# Mutating a minibinder against the spike base protein

The target is a Roseobacteraceae spike base protein of the RCAP_Rcc01079 family.

Target sequence, possibly a single domain: MTPSDTTDLAEVAIGLYVETGGALEMTTVRGETRTVQVADFSILPVGVTRVHATGTTASGIHALVLT

Starting binder: MSSKDFERMVIKGKEMAKILKEQKKAFDKDEDDDDFKKKMKKLSESSSSFLRYIFKKNGLKPTKKNIQDMFANNGDYLAEEFKKFLAS

Folding the sequences together gives this model.
Amino acid sequence: MTPSDTTDLAEVAIGLYVETGGALEMTTVRGETRTVQVADFSILPVGVTRVHATGTTASGIHALVLT
Amino acid sequence: MSSKDFERMVIKGKEMAKILKEQKKAFDKDEDDDDFKKKMKKLSESSSSFLRYIFKKNGLKPTKKNIQDMFANNGDYLAEEFKKFLAS
Repeated sequence: MTPSDTTDLAEVAIGLYVETGGALEMTTVRGETRTVQVADFSILPVGVTRVHATGTTASGIHALVLT
Repeated sequence: MSSKDFERMVIKGKEMAKILKEQKKAFDKDEDDDDFKKKMKKLSESSSSFLRYIFKKNGLKPTKKNIQDMFANNGDYLAEEFKKFLAS
């Protein structure tokens, strides 16, 4: 996925997989925007509606979605 | 914007999806920003150790293809191993 300050994810994620760690700024399903530090090669069990470009230095971020 | 063409990983393991939802619910309850940051950092480190462990155990390199295959095709196995990892 590509982080965006203005565009929500096409599908609400039940988690994120992150290839390269760093800062991650996201809006959760509770409507709060939070910034966290995350490790390389990690799974974050968060309900996420948006991943923000401005506050995010982590990369290789993938939305984990159900089929 | 609603395209399935976004880079995303599909989870087909029902038990893995259940675990992620349960962990998400626990962390979404924590409204204190400092506590949320600390807990999320620790969780990301634990999940990184778990992923490294599970890929090493199965003799797999953590390529994008192997990671996607794990979530899409081996999700119930991943869920069982994650339960063991958390209990240890």

All structures and binding effects here are computed predictions, not experimental measurements.

## M9R and F71E

M9R with F71E is disfavored by the calculation, so the starting design stays. The binder's Met9 pairs its strand backbone with target Ala63 and Val65 and rests against Tyr17, His62 and Leu64, while Phe71 in helix 3 covers target Ile43 and Leu64. Neither replacement holds a lasting contact, probably because charges suit this largely nonpolar surface poorly.

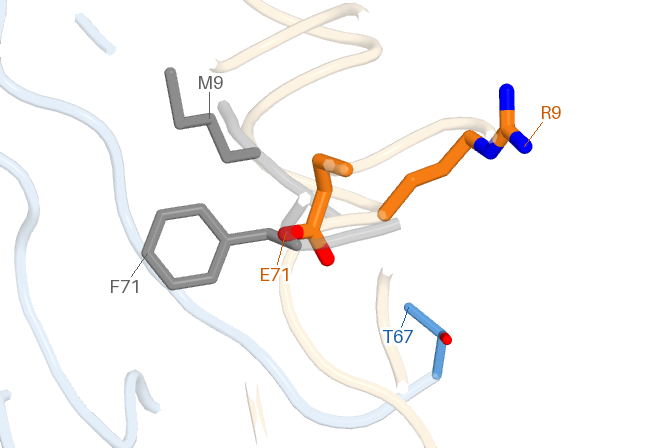
M9R and F71E near target Thr67, with the old binder overlaid on the new pose (old side chains gray, new orange, target blue). These views use one predicted model apiece and draw its polar contacts as dashes; only those that persist from model to model count as bonds in the text.

## L20D and S47T

This mutant, L20D with S47T, is strongly disfavored. Binder Thr47 keeps serine's hydrogen bond to the target's Ile43 backbone, but Asp20 in helix 1 loses leucine's contact with target Ile14. The binder shifts, and its Met9 backbone pairing breaks. Burying a carboxylate is a plausible cause, although threonine may contribute.

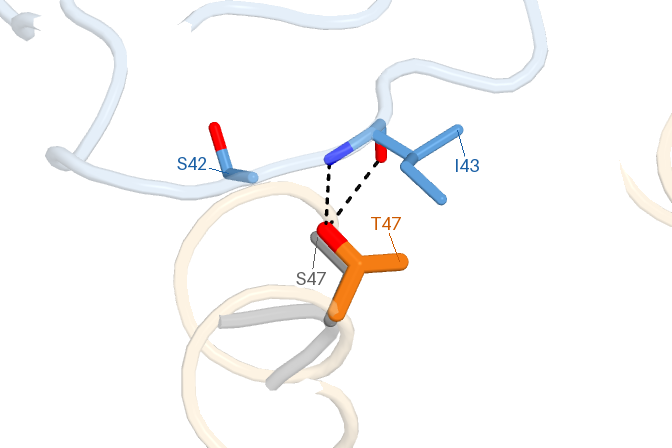
S47T beside target Ser42 and Ile43.

## M9F and K64S

Combining M9F and K64S makes no appreciable difference, and neither is kept. Binder Phe9 reproduces methionine's contacts, suggesting room for another large nonpolar residue. In helix 3, Ser64 adds a hydrogen bond to target Glu19 without evident benefit.

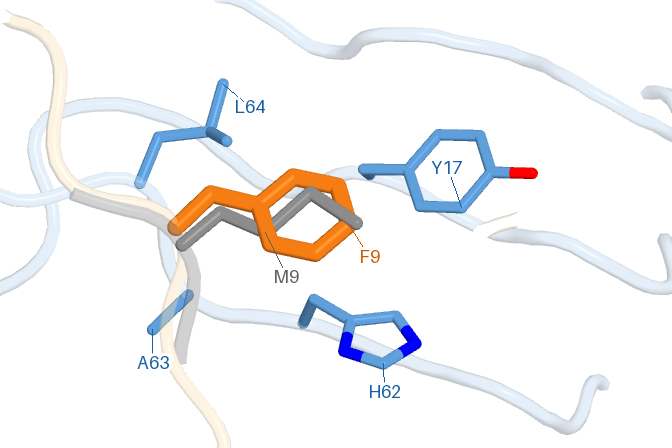
M9F among target Tyr17, His62, Ala63 and Leu64.

## K41I and S47K

Together, K41I and S47K are heavily disfavored. In the binder's helix 2, Lys41 only grazes target Gln37, whereas Ser47 sits against target Ile43. The mutant cannot be placed reliably on the target, perhaps because lysine is too long for serine's space.

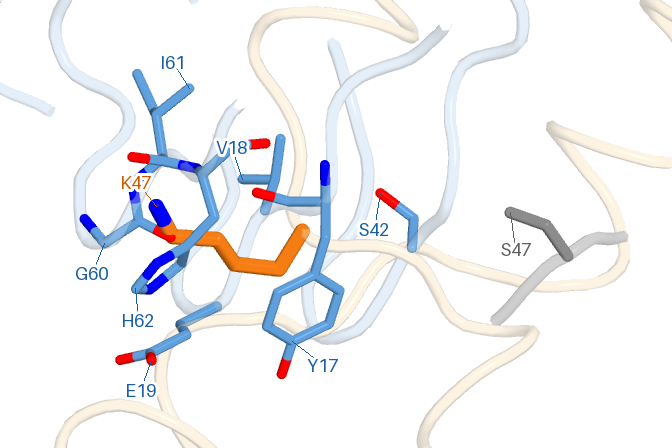
S47K overlaid on the earlier pose, near target Tyr17, Glu19, Ser42 and His62.

## F6I

F6I is favored by the calculation and gives the best design so far. Phe6, in the binder's N-terminal loop, has no stable partner. Ile6 forms a backbone hydrogen bond with target Met1 and nestles among Thr2, Pro3, Leu9, Val51 and Ile61. The smaller, branched side chain may fit this patch more readily.

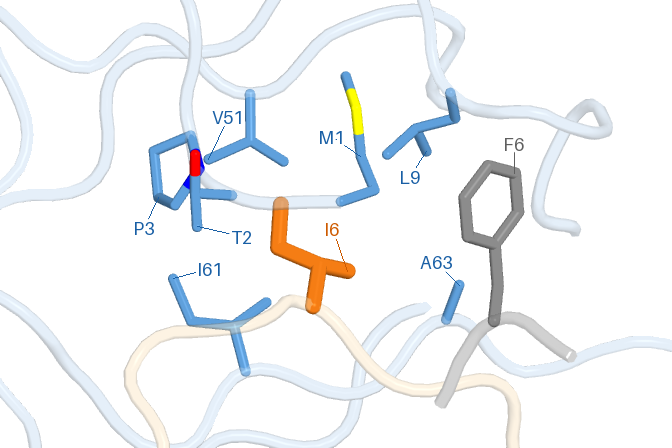
F6I among target Met1, Pro3, Leu9, Val51 and Ile61, with the old binder overlaid on the new pose.

## E7S and K24M

With E7S and K24M, the prediction hardly moves, and neither is retained. Binder Ser7 preserves glutamate's backbone bonds to target Ile61 and Ala63. In helix 1, Met24 keeps lysine's contacts with target Val46 and Gly47 but loses Ile14.

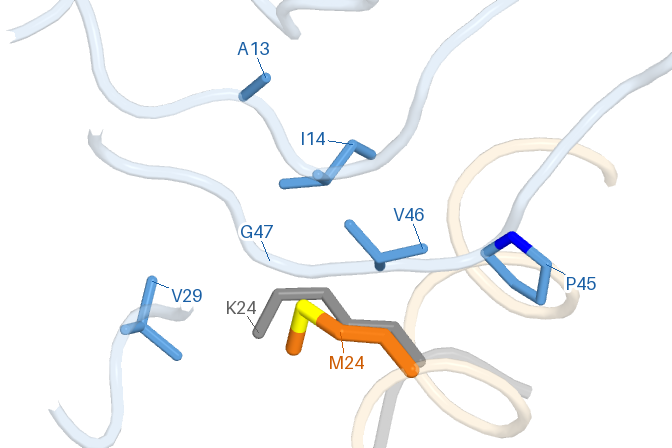
K24M near target Ile14, Val46 and Gly47.

## K24L

K24L is neutral in the calculation and is set aside. Binder Leu24 touches target Ile14, Val46 and Gly47 just as lysine does, suggesting that the positive charge is dispensable.

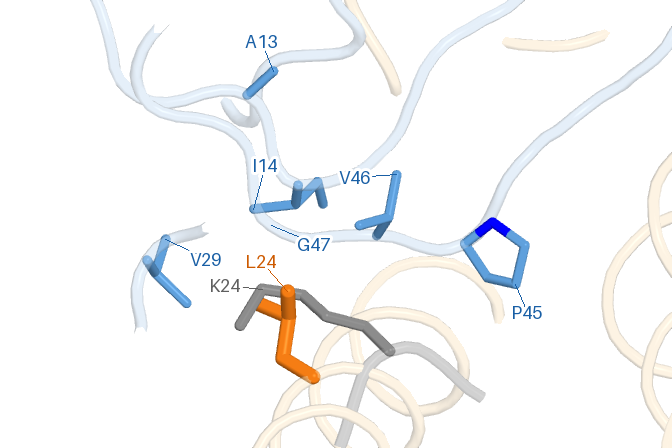
K24L beside target Ile14, Val46 and Gly47.

## K41R and S48E

The pair K41R and S48E is strongly disfavored. Binder Arg41 still meets target Gln37. Glu48 lies against target Ala39, Asp40 and Phe41 but loses serine's hydrogen bond to the Asp40 backbone. That loss, and repulsion between the two carboxylates, may explain the result.

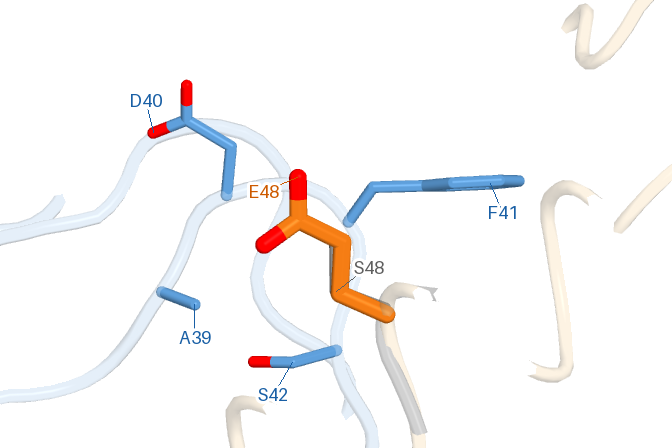
S48E beside target Ala39, Asp40, Phe41 and Ser42.

## S2A and I11T

When S2A accompanies I11T, the calculation disfavors the mutant. Binder position 2 has no regular partner either way. Loop residue Thr11 keeps the backbone bond to target Val65 but gives up isoleucine's packing against Leu64, so a smaller, more polar residue probably covers this surface less well.

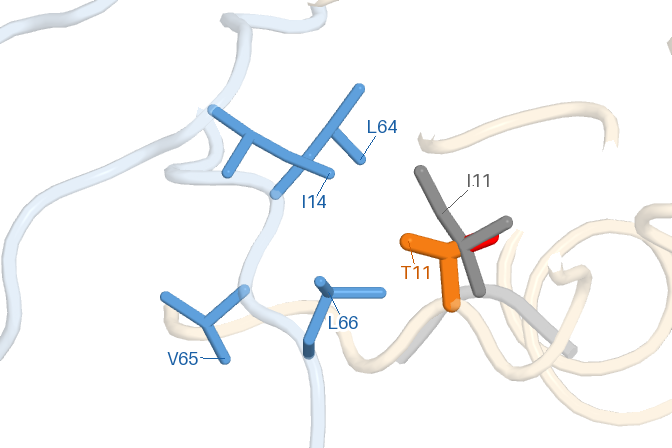
I11T near target Ile14, Leu64, Val65 and Leu66.

## A17F and L51F

A17F plus L51F is disfavored. In helix 1, binder Phe17 reaches target Ile14 and Leu66, where alanine only brushes Leu66. In helix 2, Phe51 keeps target Ile43 but exchanges Tyr17 for Phe41. Either ring could be too bulky; the contacts do not settle the cause.

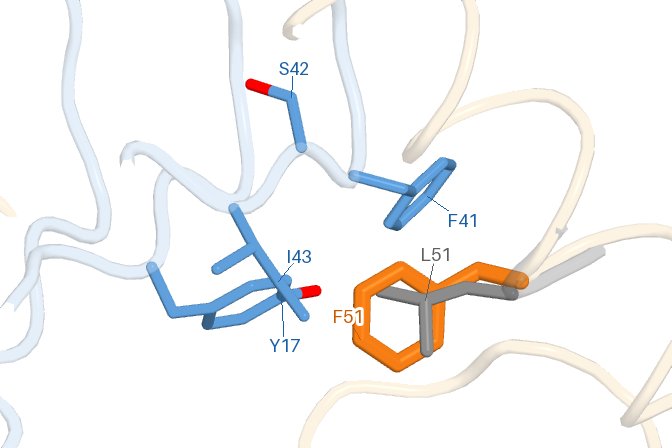
L51F among target Tyr17, Phe41, Ser42 and Ile43.

## S47K

On its own, S47K is heavily disfavored. Binder Ser47 hydrogen-bonds to the target's Ile43 backbone, and lysine again leaves no dependable binding arrangement. This mutation could therefore account for the earlier result with K41I, most likely through crowding.

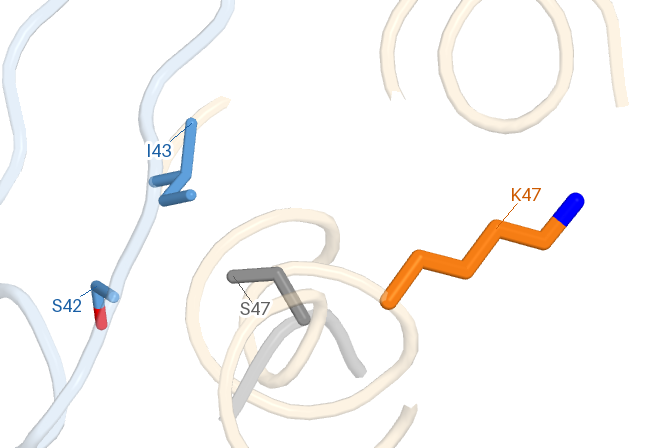
S47K beside target Ser42 and Ile43.

## L43P

L43P is strongly disfavored by the calculation. Both residues touch target Pro45, but neighboring binder Ser44 loses target Val38, and binder Asp30 loses its backbone bond to target Arg34. Proline lacks a backbone amide hydrogen and probably distorts helix 2.

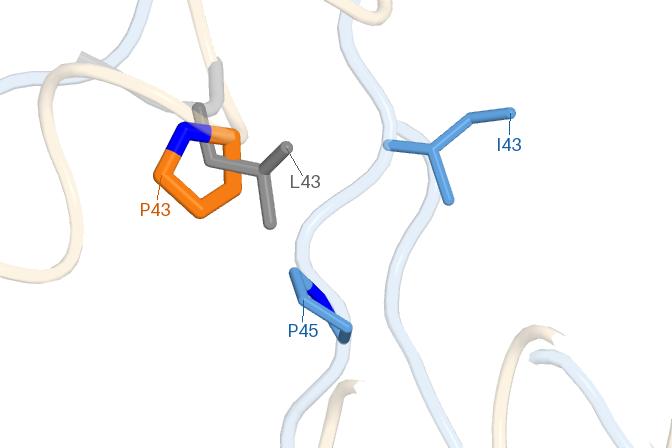
Binder L43P near target Ile43 and Pro45.

## I6F and P62I

The reversion I6F, combined with P62I, comes out about even and is not adopted. Binder Phe6 leaves isoleucine's patch and touches target Met1 and Ala10, while loop residue Ile62 meets target Phe41 as proline does. The contacts do not clearly explain why undoing F6I costs so little here.

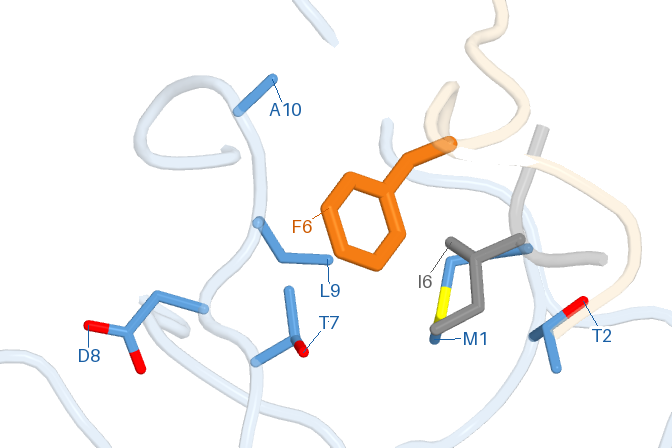
I6F near target Met1, Thr2, Leu9 and Ala10, with the old binder overlaid on the new pose.

## K24W and D28Y

K24W with D28Y is neither favored nor disfavored, so both are dropped. Binder Trp24 keeps target Val46 and trades Ile14 and Gly47 for Thr28, Val29 and Pro45. Further along helix 1, Tyr28 leans on target Arg30, replacing a backbone hydrogen bond. Gains and losses may cancel.

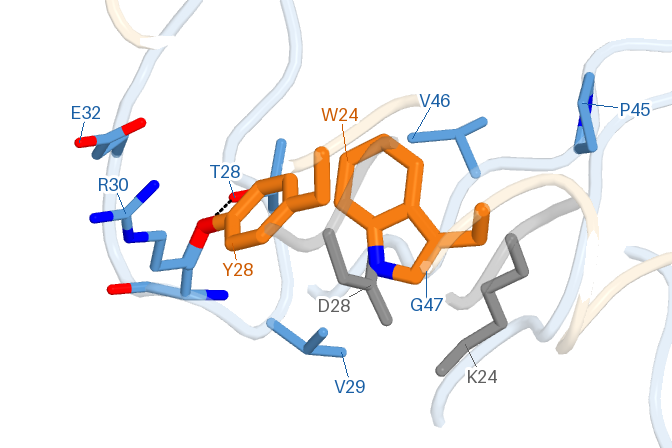
K24W and D28Y near target Thr28, Val29, Arg30, Pro45 and Val46.

## I11L and K24E

I11L and K24E leave the prediction much the same and are not carried forward. Binder Leu11 retains the backbone bond to target Val65 and packs against Ile14 instead of Leu64. Binder Glu24 touches only target Val46, so even a reversed charge appears tolerable there.

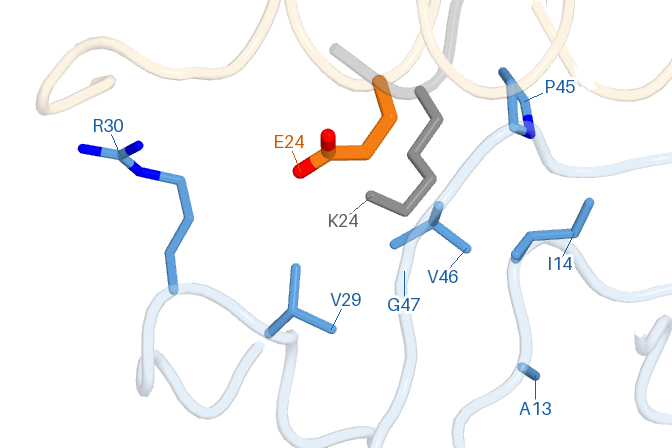
K24E near target Ile14, Val46 and Gly47.

## E7G and K21L

The mutant carrying E7G and K21L is favored and becomes the best design so far. Binder Gly7 maintains the strand pairing with target Ile61 and Ala63. In helix 1, Leu21 settles against target Ile14, whereas lysine scarcely reaches Leu66. The added nonpolar contact may help, but neither mutation is tested alone.

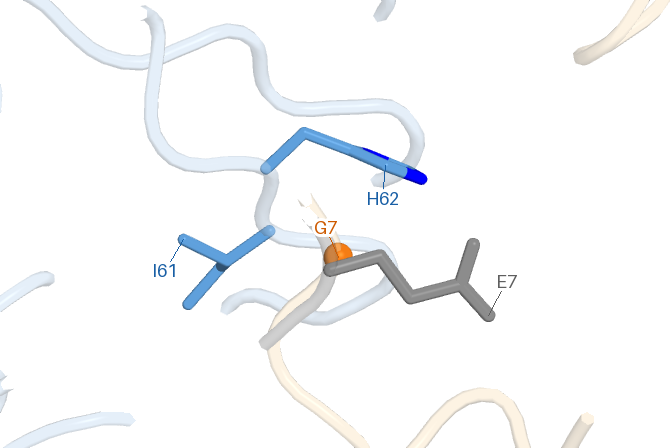
E7G beside target Ile61 and His62.

## D28E and K64N

D28E and K64N are jointly favored by the calculation, and both are kept. Binder Glu28 exchanges a backbone hydrogen bond to target Arg30 for packing against Val29 and Arg30. Binder Asn64 hydrogen-bonds to target Glu19, which lysine only skims. Glutamate's longer reach, the new bond or both could be responsible.

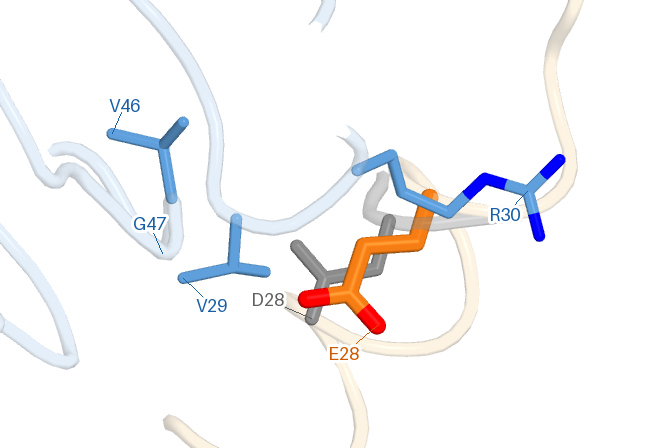
D28E beside target Val29 and Arg30.

## K24A and L43Y

Adding K24A and L43Y gives a mutant that the calculation favors, and it is retained. Binder Ala24 keeps only target Val46 among lysine's partners. Binder Tyr43 rests on target Pro45 as leucine does, and binder Met40 now joins it. An aromatic ring may suit proline's surface, although the two mutations' effects cannot be separated.

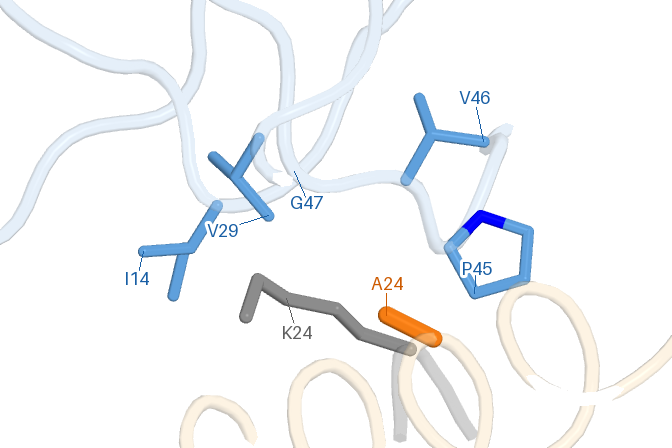
K24A near target Ile14, Pro45, Val46 and Gly47.

## F6I, E7G, K21L, K24A, D28E, L43Y and K64N together

The best design overall carries these seven mutations. The calculation strongly favors it over the starting binder and predicts its interface with confidence.

Final binder: MSSKDIGRMVIKGKEMAKILLEQAKAFEKDEDDDDFKKKMKKYSESSSSFLRYIFKKNGLKPTNKNIQDMFANNGDYLAEEFKKFLAS

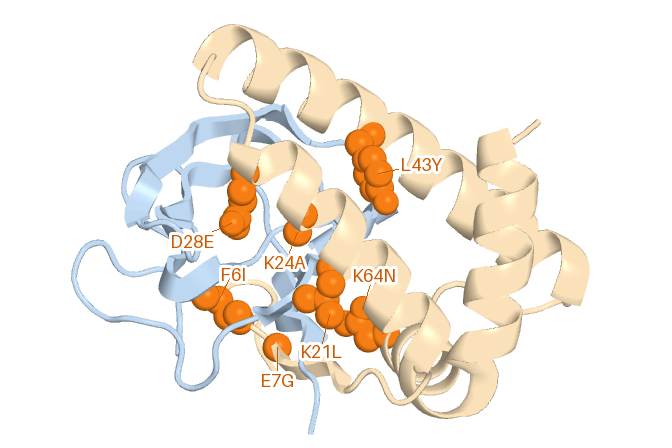
The final complex, with the target pale blue, the binder pale orange and the mutated side chains as orange spheres.

The predictions favor a binder whose backbone at positions 7, 9 and 11 pairs with target Ile61, Ala63 and Val65. Large nonpolar side chains suit positions 9 and 11, and isoleucine at 6 fits beside the target's N terminus. Binder Leu20, Leu21, Phe36, Met40, Tyr43, Leu51 and Phe71 cover the nonpolar surface around target Ile14, Val36, Phe41, Ile43 and Pro45.

Small hydrogen-bond donors are preferred at binder positions 47 and 48, where serines meet the target backbone. Binder Arg8 and Asp33 make modelled salt bridges with target Glu11 and Arg34, while position 24 accepts many side chains.

The predictions argue most directly against lysine at 47 and proline at 43. Paired mutations also caution against charges at 9, 20, 48 and 71, threonine at 11, and phenylalanines at 17 and 51.